# Substitutions in a minibinder against a Sphingomonas FtsX domain protein

The target was an FtsX extracellular domain-containing protein from Sphingomonas, possibly represented here by a single domain. Its binding site comprised a helical edge, neighbouring strands and several loops.

Target sequence: MRWSLAVLAVTLSVAGCGTGKRPFRIIQFCLADTGEFETMNSVLREVAAANKLPFFDNSTATEAELHSAADLQDKLKVAHPTVNVGTVGPTAMGFSVGNFADAPSQMVVGFSKANDPVAARKLSDDVVKALSNKWRIREVPNVETSGAYPLKDCDG

Starting 80-residue minibinder: MDKMSIPELLFEFKMLYRQADVSGGQNKKYRKEIIKKMKEKYKKDPSEENRKAVKKLIEFLKNNKEEFKEELELAEKILK

All structures and effects on binding were computed, not measured, and may be mistaken. Each variant was compared with its parent, the best design up to that point. Residues belong to the binder unless assigned to the target.

## L10V and N27L

L10, in helix 1, lay against target A70, while loop residue N27 touched target S146 and hydrogen-bonded to the target A148 backbone. Predicted affinity fell. V10 made no steady contact and L27 touched target A148 without the bond, so either loss could have mattered.

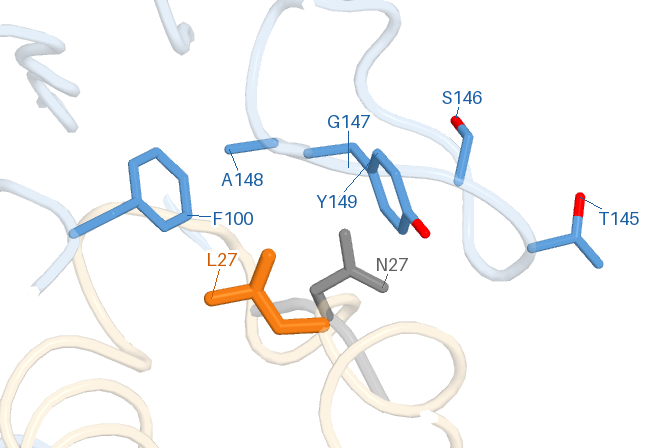
N27L near target S146 and A148, with the old side chain gray, the new one orange and target residues blue. Here and below, any dashes link polar atoms that lie close in one sampled model; only those that persist from model to model count as bonds in the text.

## L10F, E12D and N27R

L10 and N27 had the same partners, and E12, in helix 1, touched target F100 and bonded to the target backbone at A101 and D102. The variant lowered predicted affinity. It could not be placed reliably, leaving the cause unresolved.

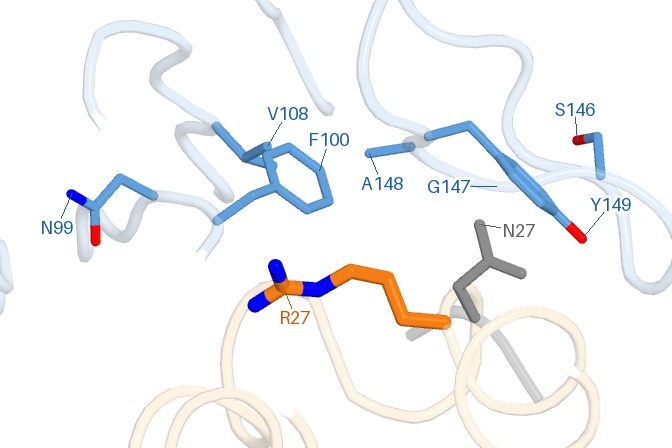
N27R near target F100, S146 and A148.

## M15L and V22A

In helix 1, M15 contacted target L66, T82 and N99 to A101, and V22 met target S96. Predicted affinity rose, and this variant became the parent. L15 retained target L66, F100 and A101, while A22 touched target S96 and V97. Leucine may have filled the nonpolar patch with less flexibility, or alanine may have fitted closer to the strand.

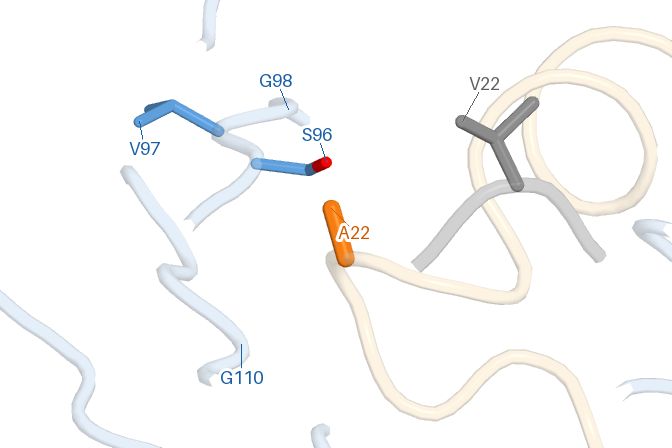
V22A beside target S96 and V97, with the old binder laid onto the new pose.

## E12R and L16F

E12 bonded to the target backbone at A101 and D102, and L16 rested on target F100. A large fall in predicted affinity followed. No dependable pose emerged, but arginine cannot accept hydrogen bonds as glutamate does, which offered one explanation.

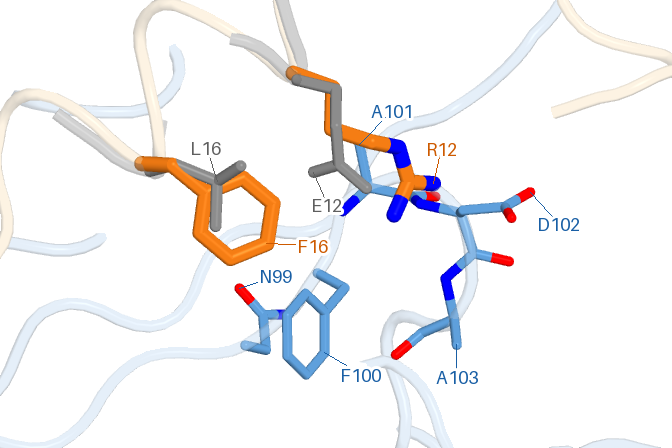
E12R and L16F, laid onto the parent's pose, near target F100 to D102.

## E12K, D21V and E33Y

E12 held the same backbone, whereas D21 only grazed target P23 and G110, and E33, in helix 2, grazed target Y149. Predicted affinity again dropped steeply. The binding geometry was uncertain, although the repeated cost of variants lacking E12 pointed to that glutamate.

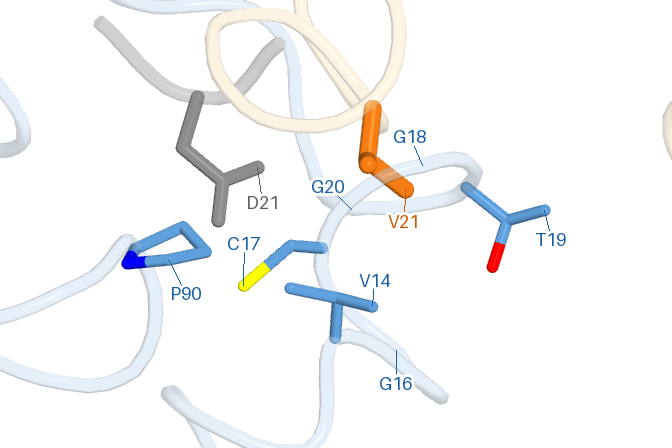
D21V, laid onto the parent's pose, near target G16 and P90.

## R18K and Q19N

In helix 1, R18 formed a salt bridge with target E65, and Q19 touched target G98 and bonded to the target backbone at V83 and N99. The pair raised predicted affinity and was carried forward. K18 kept the bridge and added target T62, while N19 bonded to target N84. The shorter amide may have suited this polar spot, though neither substitution was tested alone.

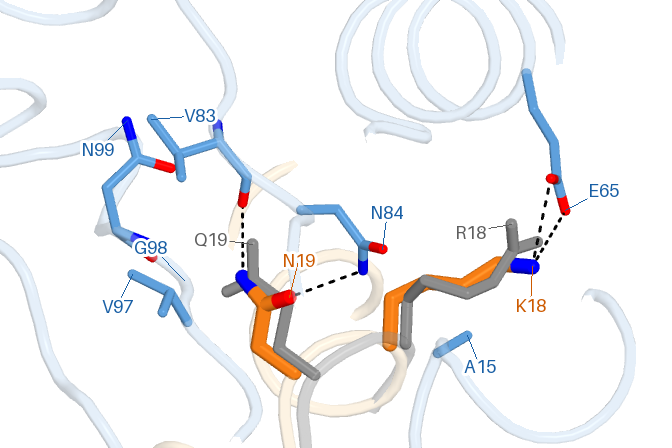
Q19N and R18K near target E65, N84 and G98.

## L15K, Y17K and K18R

L15 occupied the nonpolar patch, Y17 brushed target G16, and K18 paired with target E65. Predicted affinity was essentially unchanged, and the parent stayed. R18 kept the bridge, K17 had no steady partner, and K15 bonded to target N99 and the target P81 backbone. These bonds perhaps offset the loss of the one between N19 and target N84.

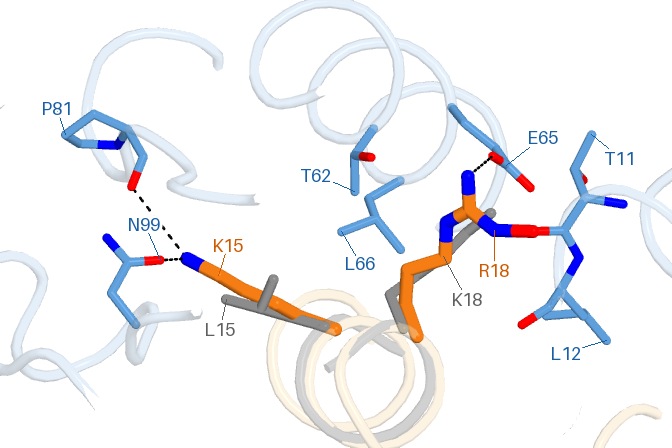
L15K and K18R near target E65, P81 and N99.

## F11L, K18F and N19S

F11, in helix 1, sat among target L66, H67, L72, H80 and A101, while K18 and N19 engaged target E65 and N84. Predicted affinity declined. L11 kept most of its pocket, but F18 exchanged the salt bridge for contact with target L66, and S19 scarcely reached the target. The lost polar interactions were the likelier cause.

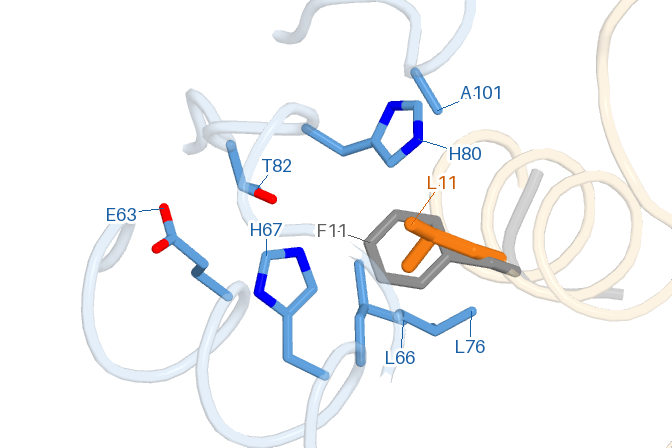
F11L among target L66, H67 and H80.

## D21S, A22S and Y30P

D21 made only glancing contacts, A22 lay on target S96, V97 and V108, and Y30, in helix 2, met target F100, Y149 and P150. Predicted affinity fell sharply. S21 remained peripheral and S22 bonded to the strand backbone, but P30 retained only target Y149, and N19 and N27 lost hydrogen bonds. Proline probably removed useful packing and may have distorted its helix.

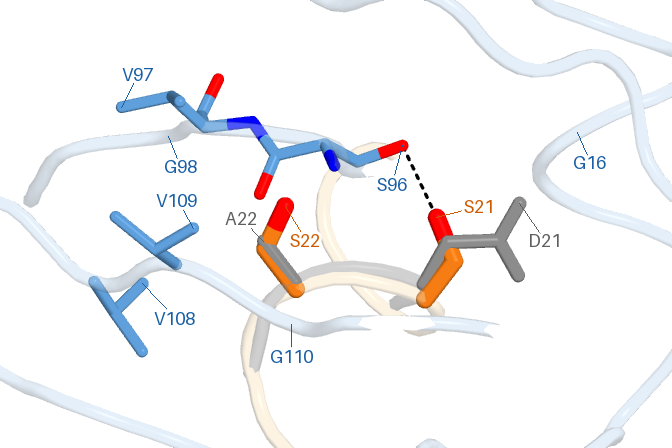
A22S and D21S near target S96, V97 and V108.

## N19M and Q26L

N19 bonded to target N84, and loop residue Q26 skimmed target G18 and S146. The result was lower predicted affinity. L26 had no stable contact, and M19 touched target N84 and G98 without the bond, suggesting that packing could not replace the amide.

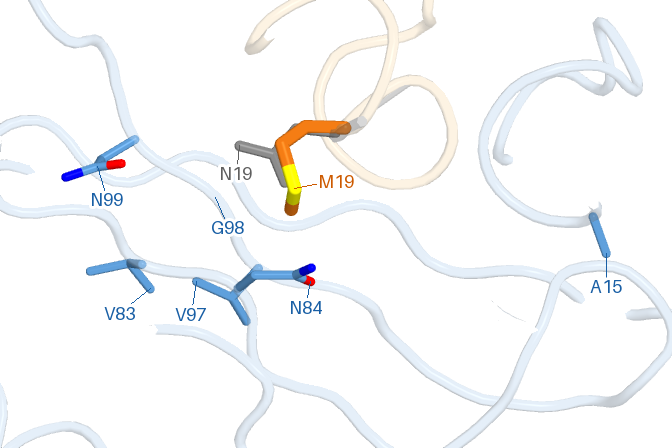
N19M beside target N84 and G98.

## E8L and L16W

E8, in helix 1, hydrogen-bonded to target H80, and L16 lightly touched target F100. Predicted affinity dropped substantially. L8 kept the contact but not the bond, W16 reached target F100 and A148, and E12 lost its bond to target D102. Either the missing carboxylate or the bulky indole may have unsettled this region.

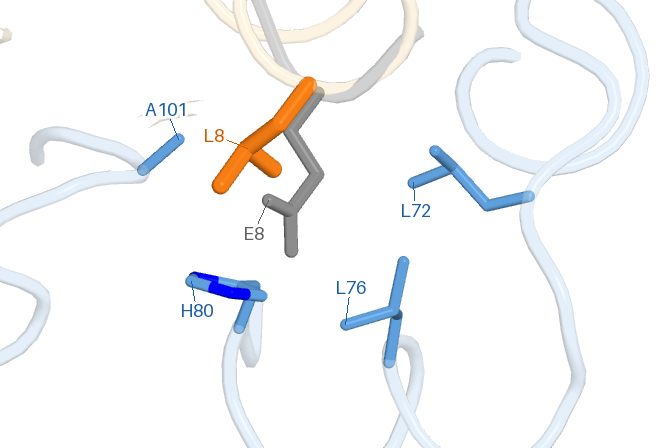
E8L near target L76 and H80.

## F11H, Y30H and E33K

F11 filled its pocket, Y30 met target F100, Y149 and P150, and E33 had no steady partner. The fall in predicted affinity was large. H11 lost target A101, H30 lost target F100, and K33 remained unengaged. Smaller, more polar rings probably suited these surfaces poorly.

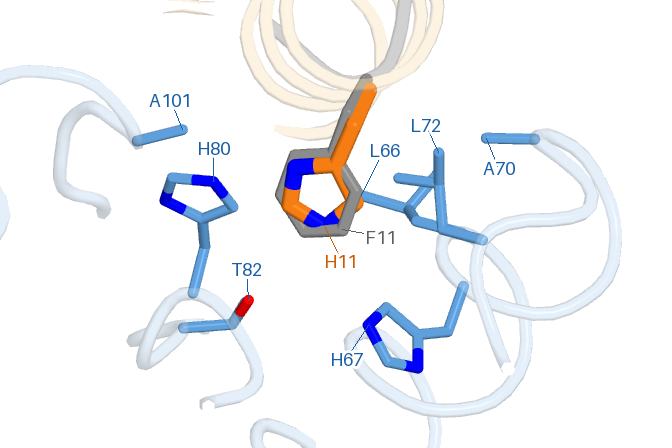
F11H among target L66, H67 and H80.

## N27L and E49Y

N27 touched target G147 and bonded to the target A148 backbone, while E49, in helix 3, formed a salt bridge with target K75. Predicted affinity held roughly level, so the parent was retained. L27 disengaged, but Y49 bonded to the target backbone at D71 and Q73, possibly compensating.

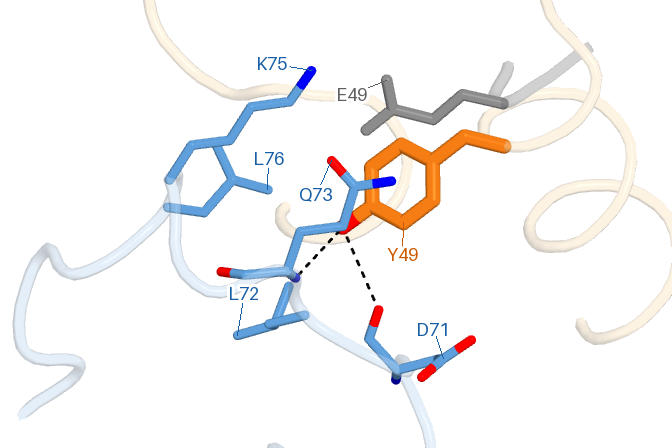
E49Y near target D71, Q73 and K75.

## D21S and E67R

D21 lay loosely near target P23 and S96, and E67, in helix 4, near target C17 and G18. Predicted affinity hardly moved, and neither substitution was kept. Both new residues stayed marginal, which may explain the tolerance, although N27 lost its backbone bond.

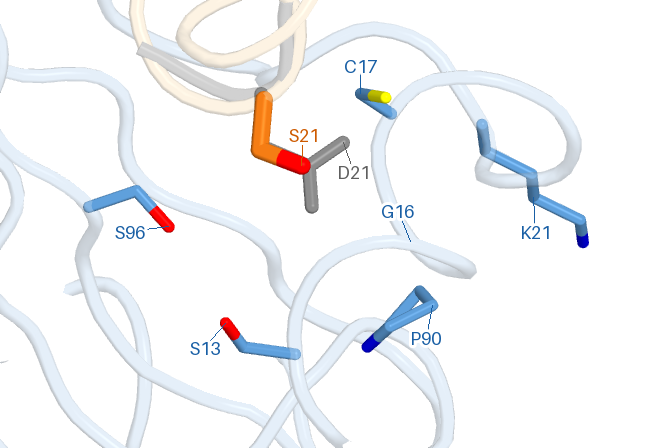
D21S near target C17 and S96.

## Y17L, G24R and Y30W

Y17 grazed target G16, loop residue G24 grazed target P23 and I26, and Y30 rested on target F100, Y149 and P150. Predicted affinity fell far below the parent's. W30 kept those partners, while L17 and R24 had no steady ones. The binder shifted and N19 and N27 lost bonds, perhaps because of added bulk at position 24 or 30.

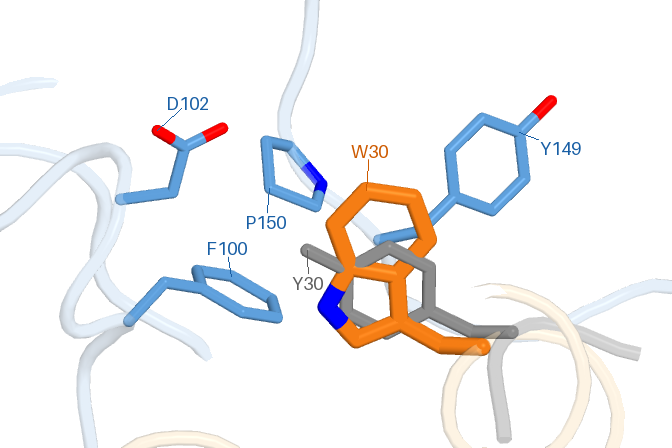
Y30W beside target F100, Y149 and P150.

## K29N, Y30H and E33K

In helix 2, K29 brushed target Y149, Y30 covered the aromatic patch, and E33 was unengaged. These substitutions greatly reduced predicted affinity. N29 and K33 made little or no contact, and H30 kept only target Y149. Lost tyrosine packing was a plausible cause, but Y30H was never separated from E33K.

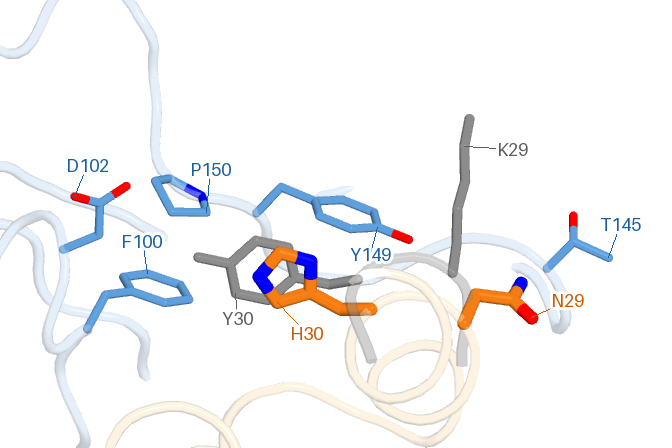
Y30H and K29N near target F100, Y149 and P150.

## F11N and E49K

F11 occupied the pocket around target L66, and E49 paired with target K75. Predicted affinity went down. N11 touched only target L72, and K49 lost the salt bridge, so both the emptied pocket and the reversed charge may have contributed.

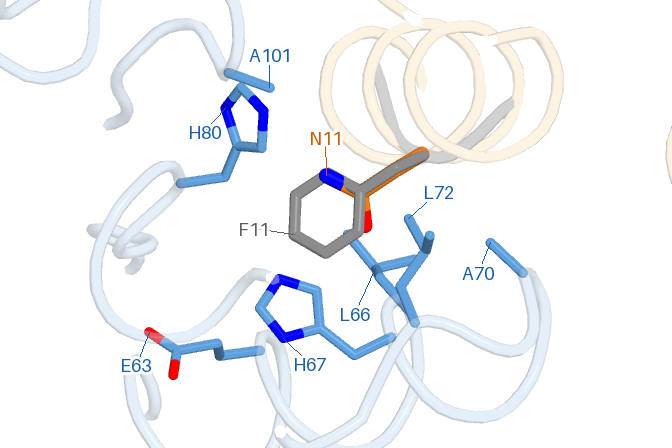
F11N near target L66, L72 and H80.

## F11L, K14L and S23T

Along helix 1, F11 sat in its pocket, K14 touched target L66, and S23 shared a backbone-to-backbone bond with target A148. Predicted affinity increased, making this the new parent. L11 kept all its partners except target L72, T23 preserved the bond, and L14 settled against target A69. A nonpolar residue at 14 may have suited the target helix, although its effect was not isolated.

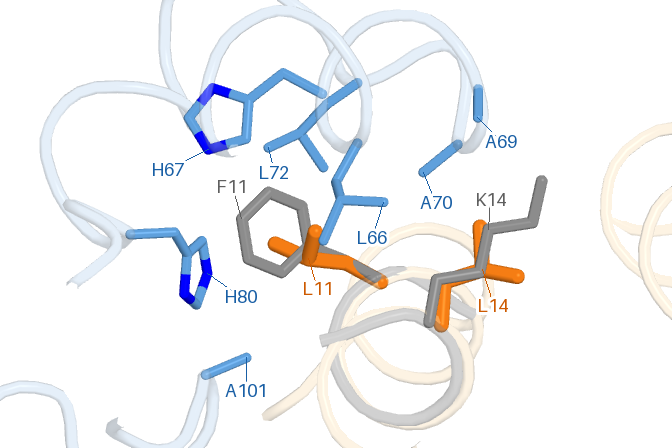
F11L and K14L near target L66, A69 and H80.

## L11F and A22V

L11 contacted target L66, H67, H80 and A101, and A22 lay on target S96, V97 and V108. Restoring the starting residues lowered predicted affinity. F11 added target A70 and L72, and V22 traded target V97 for V109, but N19 lost target N84 and G98. The larger side chains may have held the helix away from the strands.

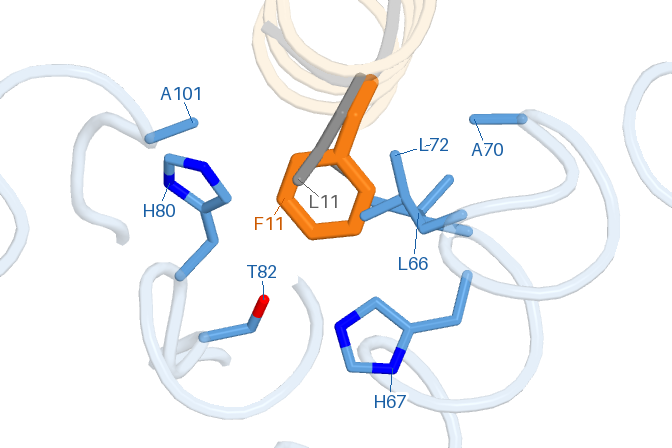
L11F among target L66, A70 and L72.

## The resulting design

The best design carried F11L, K14L, M15L, R18K, Q19N, V22A and S23T, and its predicted affinity was far above that of the start.

Final sequence: MDKMSIPELLLEFLLLYKNADATGGQNKKYRKEIIKKMKEKYKKDPSEENRKAVKKLIEFLKNNKEEFKEELELAEKILK

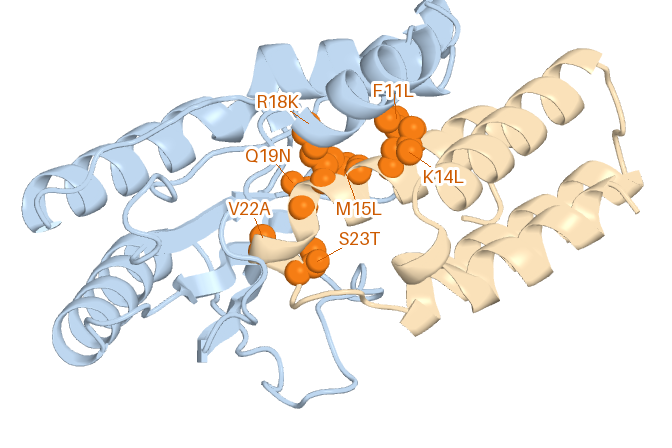
The final complex, with the target pale blue, the binder pale orange and side chains that differ from the start as orange spheres.

## What the target wants from a binder

The predictions favored an interface carried by helix 1, with leucines at 11, 14 and 15 against the target helix and target F100 and A101, and a small alanine at 22 against the strands. Polar partners surrounded this core: E8 for target H80, E12 for the target backbone at A101 and D102, a positive residue at 18 for target E65, and asparagine at 19 for target N84. From helix 2, tyrosine at 30 was favored against target Y149 and P150.

The changes to avoid, judging by predicted affinity, were replacing E12, especially with a positive residue, replacing Y30, putting polar residues at 11, and removing the polar interactions at 8, 18 or 19. Extra bulk did not reliably help even where it added contacts. Because substitutions always came in groups, each of these preferences remained an inference.